User: What is the target, and where does the binder sit on it?

Expert: It is a plastocyanin-like domain-containing protein from Actinomycetota, possibly just one domain of it. The site spans strands and neighbouring loops, mixing nonpolar, histidine and charged side chains.

User: The target sequence is MVMVLNDSGTIGLSLNGKSFPATTPYALKVGESMVVHYFNEGNMTHPMHLHQPAGLVVAHDGKVLETPFWADTLNVAPGERWTVVYTALDVGVWAWHCHILTHAETPEGMRYMVTALIVS

The starting design, an 85-residue minibinder, is GPEYYYLLKNLPNMSSDDALRFLMRSEFDNKEYAEILRNLSKKFSSEEIVYFAIAITLALDEEGSEEDRKFADRIQRLGIELINQ

Structure prediction before any mutation:
């Protein structure tokens, strides 16, 4: 799947062209994996955080890494692409969001770059 | 705390948006957050329970303590239990 990050244009701060509460949760069963291609179309760096599971980072800007590494938070710079493999291990409703606070909330509640991974 | 009892007393007349806003504007202790999520699950849909669980998780992470982060994990696990009931 592709996770497009944006912070400008008509929608503004968004994940795949949607801003919370319009974002849609993703679902995996325990033992399933998904390959996520982050692509930052915005002008700001977005540290993407998934609470569970940790991601295995395998490629950067289309190049397979010589040394893949584990991350729960990944900085995605403007124009940058990262490929991460997530394997569902623990059942739960796991928060998935930009770790810059003002990109995930307002004084009135959650907004913008927030979604979830449901593992069942 | 008094916000906890106010929320539970008024919950029958709240929309999911009203409940979410009140939850995000108020601070609760860890046990209160868990009980709030259980009570919300009795009224609102599985999709709304997902968003309530995430909202509590973000509130706990912003507090920043290791205890709050560990409790946020418990809230996220409680969320799936409540969806499956």
């Amino acid at each position: 799947m592709v996770m497009v990050l944006n912070d400008s244009g008509t929608i503004g701060l968004s994940l795949n062209g949607k801003s919370f509460p319009a974002t849609t949760p993703y679902a995996l069963k325990v033992g399933e994996s998904m390959v996520v291609h982050y692509f930052n179309e915005g002008n700001m760096t977005h540290p993407m955080h998934l609470h569970q599971p940790a991601g295995l980072v395998v490629a950067h800007d289309g190049k397979v890494l010589e040394t893949p590494f584990w991350a729960d938070t990944l900085n995605v710079a403007p124009g940058e692409r990262w490929t991460v493999v997530y394997t569902a291990l623990d059942v739960g409703v796991w928060a998935w969001h930009c770790h810059i606070l003002t990109h995930a909330e307002t004084p009135e509640g959650m907004r913008y770059m927030v979604t979830a991974l449901i593992v069942s | 705390g008094p916000e906890y009892y106010y929320l539970l007393k008024n919950l029958p007349n709240m929309s999911s948006d009203d409940a979410l806003r009140f939850l995000m504007r108020s601070e609760f202790d860890n046990k209160e957050y868990a009980e709030i999520l259980r009570n919300l699950s009795k009224k609102f849909s599985s999709e709304e329970i997902v968003y309530f669980a995430i909202a509590i998780t973000l509130a706990l992470d912003e507090e920043g303590s290791e205890e709050d982060r560990k409790f946020a994990d418990r809230i996220q696990r409680l969320g799936i239990e409540l969806i499956n009931q």

How should I read the answers?

Expert: Every structure and binding change here comes from computation, not from observation. Each step makes replacements in the template, meaning the best binder so far.

User: Suppose I introduce valine in place of Ile54, glutamate in place of Leu58 and tyrosine in place of Arg77. What happens to binding?

Expert: Predicted binding drops sharply, so the template stays. Val54 no longer reaches target Ala116. Glu58 hydrogen-bonds to target His51 but gives up leucine's packing against His97 and Val114, while Tyr77 loses the salt bridge to target Asp90. Weaker nonpolar packing probably contributes, though the three effects can't be separated.

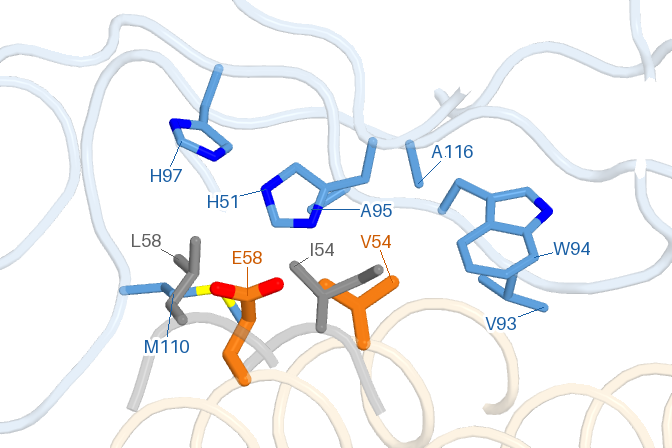
Valine in place of Ile54 and glutamate in place of Leu58 near target His51, His97 and Met110, with old side chains gray, new ones orange and target residues blue. In every panel, a dashed line is a polar contact in that particular model; a bond that most other predictions lack is treated as absent in the text.

User: Consider isoleucine in place of Thr57, tyrosine in place of Gln76 and isoleucine in place of Arg77. Does that raise, lower or preserve binding?

Expert: It lowers predicted binding greatly, leaving no reliable pose. In the template, Gln76 lies against target His51, Val93 and Trp94 and hydrogen-bonds to the backbone of Val93 and Ala95. A bulky ring may not fit there, although Arg77's salt bridge is removed too.

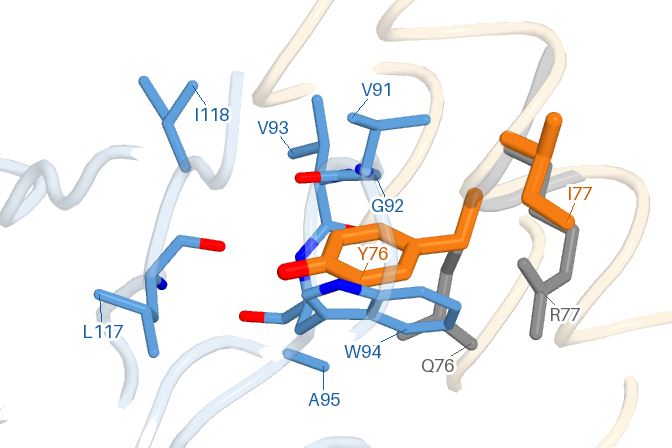
Tyrosine in place of Gln76 and isoleucine in place of Arg77, laid onto the template's pose beside target Val93, Trp94 and Ala95.

User: True or false: arginine in place of Met24, valine in place of Thr57 and glutamate in place of Asp61 would cost some binding.

Expert: False; it gains predicted binding and becomes the template. Arg24 keeps methionine's contact with target Gly109 and adds a salt bridge to Glu105. Glu61, one carbon longer than aspartate, now hydrogen-bonds to target His51 and His97. Val57, like threonine, only grazes the target. Either new polar interaction could explain the gain.

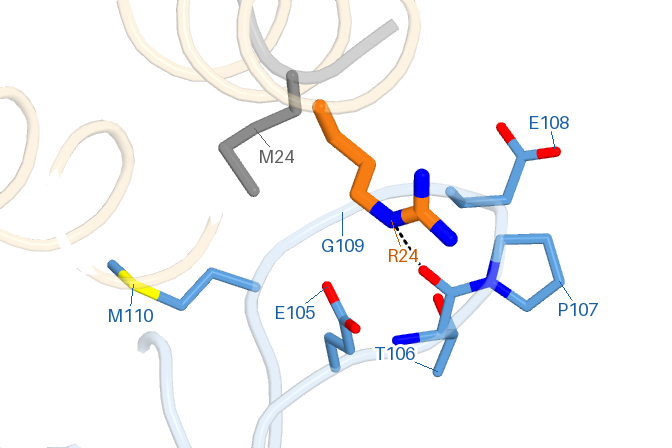
Arginine in place of Met24 beside the target loop from Glu105 to Met110.

User: What happens if I introduce asparagine in place of Val57 and valine in place of Gln76?

Expert: Expected binding falls steeply, and no pose is trustworthy. Binder position 57 has little target contact to lose, whereas Gln76 now hydrogen-bonds to target His51 as well as the strand. Valine has no polar side chain to offer, making it the likelier cause.

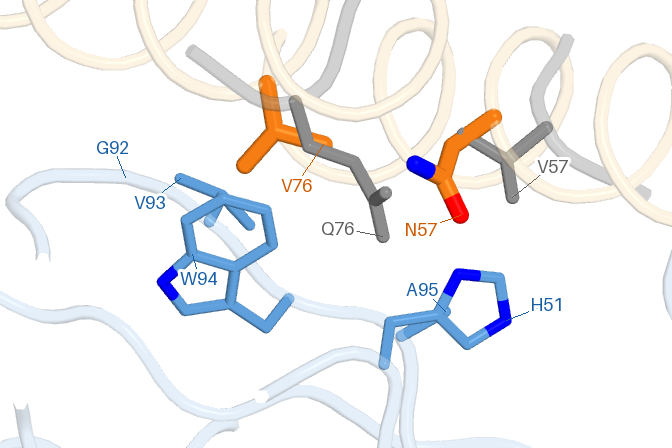
Valine in place of Gln76 and asparagine in place of Val57, with target His51, Val93 and Trp94.

User: Consider serine in place of Leu58 and arginine in place of Glu61. Which way does binding move?

Expert: Far down, in the prediction. Serine loses all of leucine's packing on target His97, Met110 and Val114. Arg61 merely brushes target His51 and Trp94, without glutamate's hydrogen bonds. A new salt bridge from binder Asp17 to target Arg111 doesn't compensate.

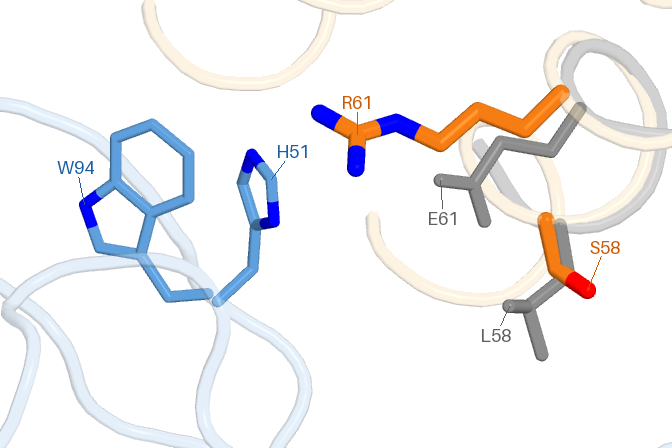
Arginine in place of Glu61 and serine in place of Leu58 near target His51 and Trp94, with the old binder laid onto the new pose.

User: True or false: methionine in place of Glu47 and tryptophan in place of Gln76 would cost binding.

Expert: True; much predicted binding is lost, with no dependable pose. Glu47 only rests against target Pro25, so suspicion falls on tryptophan, which is probably too large for glutamine's place against the target strand.

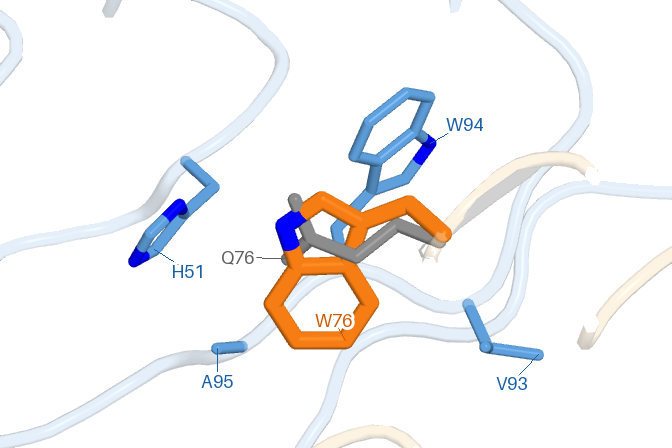
Tryptophan in place of Gln76, laid onto the template's pose near target His51, Val93 and Trp94.

User: Say I introduce glutamate in place of Arg21 and valine in place of Arg77. What happens?

Expert: Computed binding decreases. Val77 still touches target Trp94 but cannot pair with Asp90, leaving that carboxylate without its partner. Binder position 21 only skims target Glu108 before and after, though a negative charge near that glutamate may also hurt.

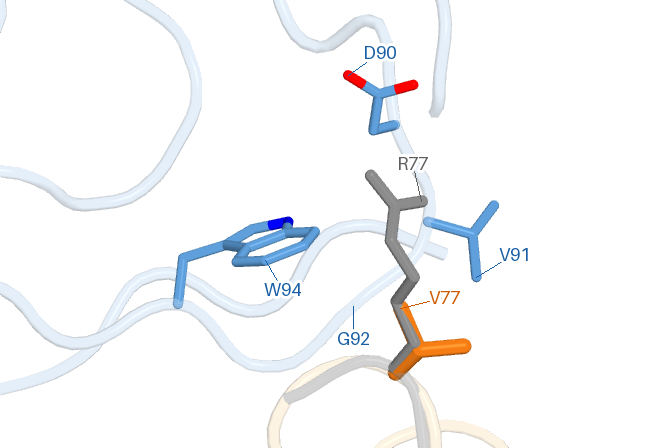
Valine in place of Arg77 beside target Asp90 and Trp94.

User: Consider leucine in place of Gln76 and tyrosine in place of Ile83. Is binding raised, lowered or preserved?

Expert: Lowered greatly in the model, with no credible pose. Ile83 hardly meets target Val93 and Ile118. Leucine is close to glutamine in size but lacks its amide, suggesting that binder position 76 needs polarity as well as fit. Tyr83 could share the blame.

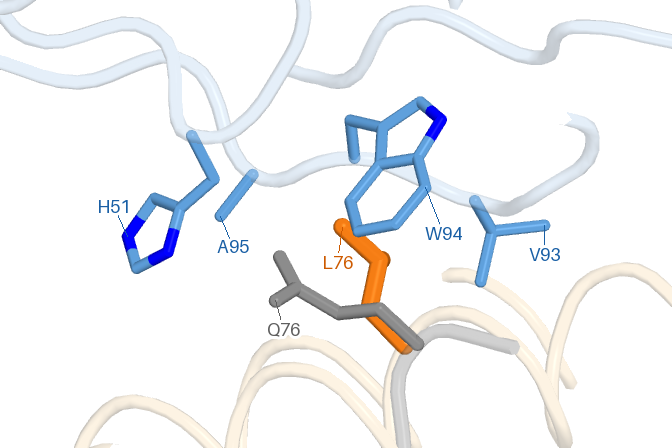
Leucine in place of Gln76, laid onto the template's pose near target His51, Val93 and Ala95.

User: True or false: asparagine in place of Tyr51 and aspartate in place of Glu61 would cost binding.

Expert: False; predicted binding is about the same, and the template stays. Asn51 keeps target Phe20 but loses Thr23, Pro25, Met110 and Thr115, while Asp61 makes no lasting contact. Binder Leu20 and Ile54 pick up target Pro21 and Val93, respectively, but the contacts don't really explain this tolerance.

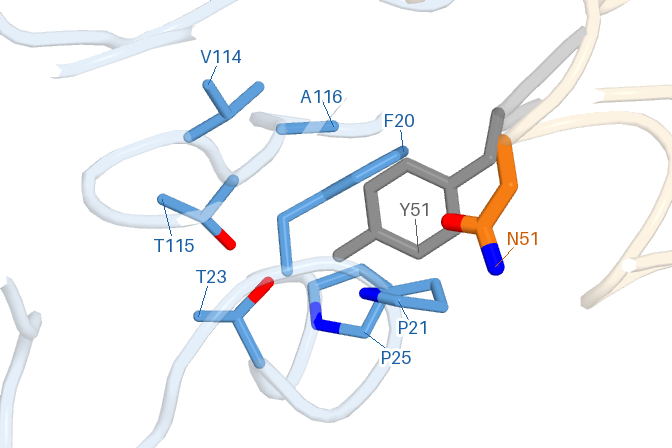
Asparagine in place of Tyr51 near target Phe20, Thr23 and Pro25.

User: If I introduce arginine in place of Glu63 and tyrosine in place of Asp73, what happens?

Expert: Predicted binding increases, and both replacements enter the template. Aspartate touched only target Trp94; Tyr73 also lies against Gln52 and hydrogen-bonds to Asp90, which loses its salt bridge with binder Arg77. Position 63 has no stable target contact either way, so the tyrosine's broad ring and hydroxyl are the more plausible source.

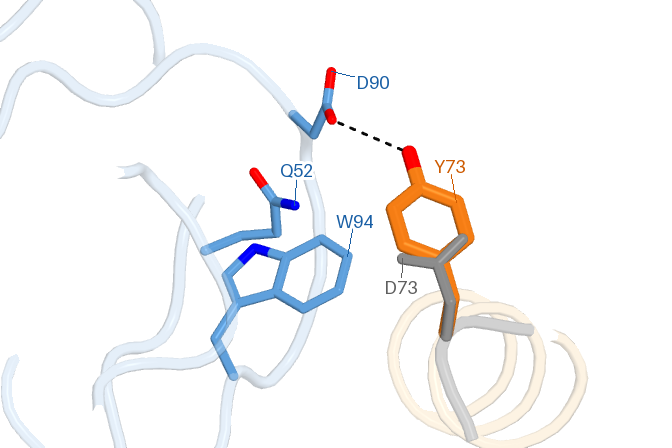
Tyrosine in place of Asp73 with target Gln52, Asp90 and Trp94.

User: Consider lysine in place of Arg24 and isoleucine in place of Ala34. What does that do to binding?

Expert: It raises modelled binding, and this becomes the template. Lys24 retains the salt bridge to target Glu105 and the Gly109 contact, and adds packing on Pro107 and Glu108. Its slimmer tip may suit this acidic loop. Position 34 stays clear of the target, but isoleucine could act through the binder's fold.

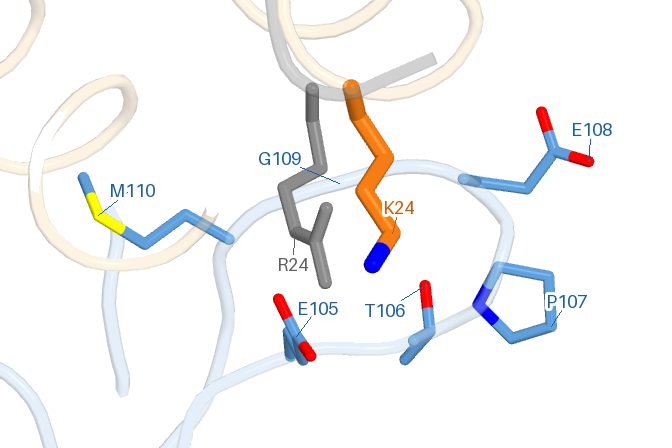
Lysine in place of Arg24 beside target Glu105, Pro107, Glu108 and Gly109.

User: True or false: glutamine in place of Glu47, isoleucine in place of Glu62 and asparagine in place of Gln76 would cost binding.

Expert: False; expected binding is roughly retained, so the template is unchanged. Asn76 loses target His51 and Ala95 but still hydrogen-bonds to Val93's backbone and touches Trp94, so a shorter amide seems workable. Gln47 adds a hydrogen bond to target Thr23's backbone, and Ile62 removes a negative charge near target Glu105. These gains may offset the losses.

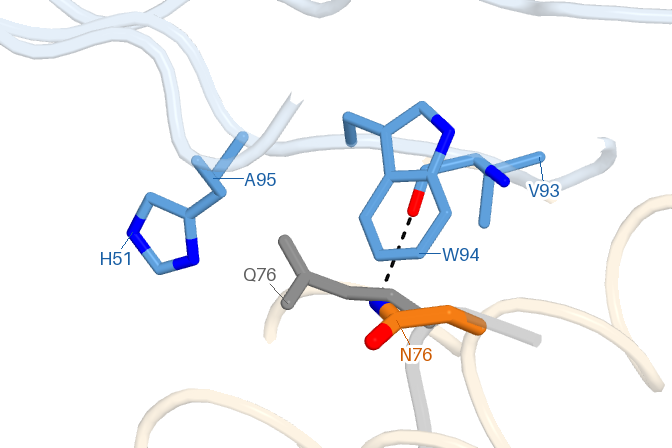
Asparagine in place of Gln76 with target His51, Val93, Trp94 and Ala95.

User: Suppose I introduce methionine in place of Lys24, histidine in place of Tyr51 and leucine in place of Ile80. What follows?

Expert: Predicted binding decreases. Met24 cannot form the salt bridge to target Glu105. The binder's new histidine keeps only target Phe20, and Leu80 trades target Val93 for Ser120. Since an earlier variant tolerates similar losses at position 51, the other two replacements look more suspect.

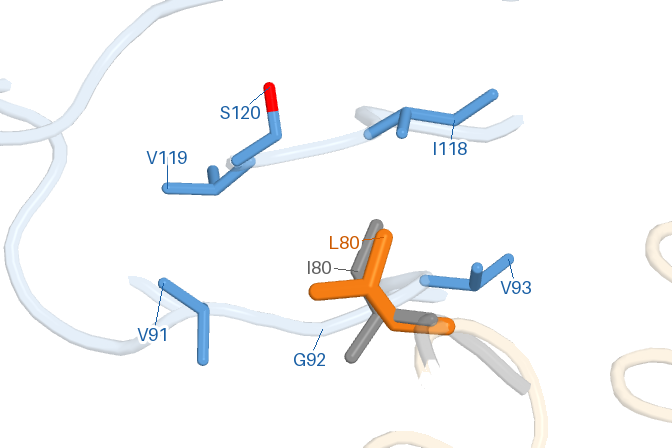
Leucine in place of Ile80 near target Val91, Val93 and Ser120.

User: Consider asparagine in place of Tyr51 and aspartate in place of Tyr73. Does binding rise, fall or hold?

Expert: It falls a long way in the prediction. Asp73 keeps target Trp94 but loses Gln52 and the hydrogen bond to Asp90. Asn51 keeps target Phe20 and bonds to Pro21's backbone, but loses Pro25, Met110 and Thr115. Its earlier tolerance points toward Tyr73 mattering more, although the templates differ.

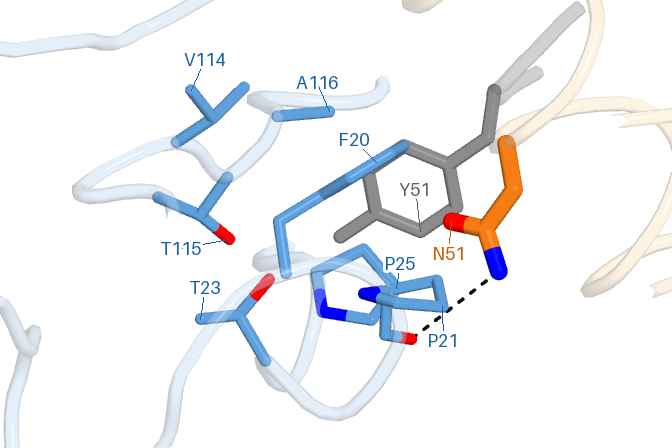
Asparagine in place of Tyr51 with target Phe20, Pro21 and Pro25.

User: True or false: leucine in place of Glu61 and leucine in place of Gly79 would cost binding.

Expert: True; the predicted loss is large, and the pose becomes uncertain. Glu61 hydrogen-bonds to target His51, His97 and His99, which leucine cannot do. Yet aspartate is tolerated without such bonds, so a nonpolar group among the histidines may be the trouble, or Leu79 may crowd target Val93, which glycine only grazes.

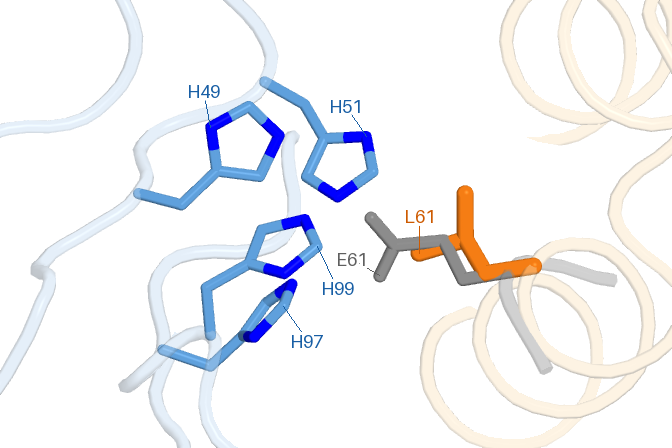
Leucine in place of Glu61, laid onto the template's pose near target His51, His97 and His99.

User: What happens when I introduce lysine in place of Asp17 and methionine in place of Glu47?

Expert: Computed binding stays about level, and the template stands. Lys17 loses the salt bridge to target Arg111, while one forms between binder Arg21 and target Glu108, perhaps compensating. Met47 rests on target Pro25 as glutamate does. That tolerance suggests tryptophan at 76 drives the earlier loss involving Met47.

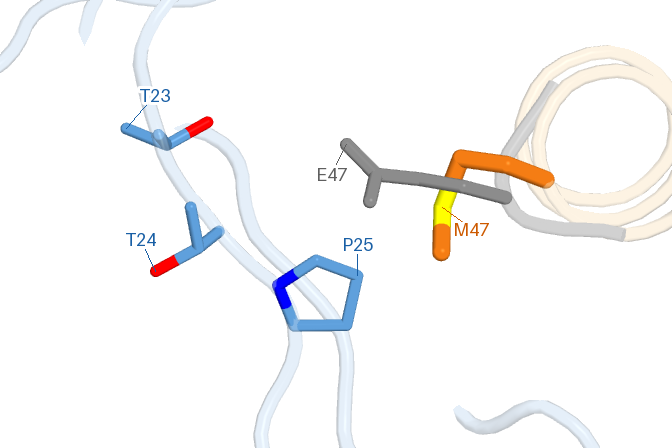
Methionine in place of Glu47 beside target Thr23, Thr24 and Pro25.

User: Which design comes out best?

Expert: The current template, carrying Lys24, Ile34, Val57, Glu61, Arg63 and Tyr73. It is predicted to bind far better than the start, with a confidently modelled interface.

Its sequence is GPEYYYLLKNLPNMSSDDALRFLKRSEFDNKEYIEILRNLSKKFSSEEIVYFAIAIVLALEERGSEEDRKFAYRIQRLGIELINQ

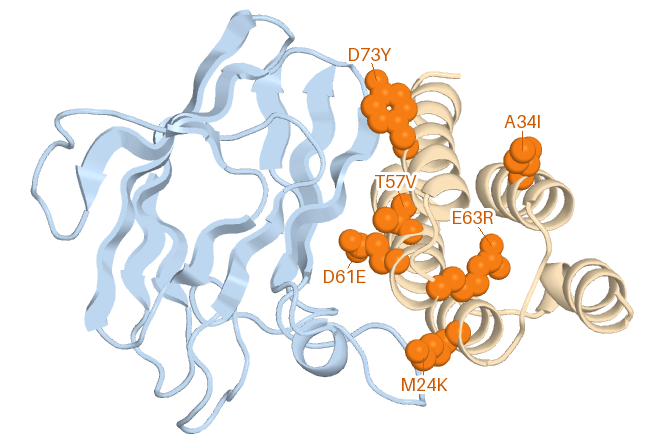
The whole final complex, with the target pale blue, the binder pale orange and side chains that differ from the start as orange spheres.

User: So what does this target want from a binder?

Expert: The predictions favor a nonpolar centre with matched polar groups around it, though every step combines replacements, so individual roles are inferred. Binder Ile54 and Leu58 cover target Met110 and its neighbours, while Val50 and Ile80 cover Val93. Position 76 favors an amide against the target strand, glutamine or possibly asparagine.

Around these, the predictions favor lysine at 24 for target Glu105, tyrosine at 73 for target Asp90 and Trp94, arginine at 77 alongside it, and an acidic side chain at 61 facing the target histidines, where glutamate reaches best. Positions 17 and 47 look permissive, and Tyr51 is replaceable in at least one setting.

They disfavor aromatic or aliphatic side chains at 76, small or charged ones at 58, arginine or leucine at 61, and losing the positive charge at 24 or the tyrosine at 73.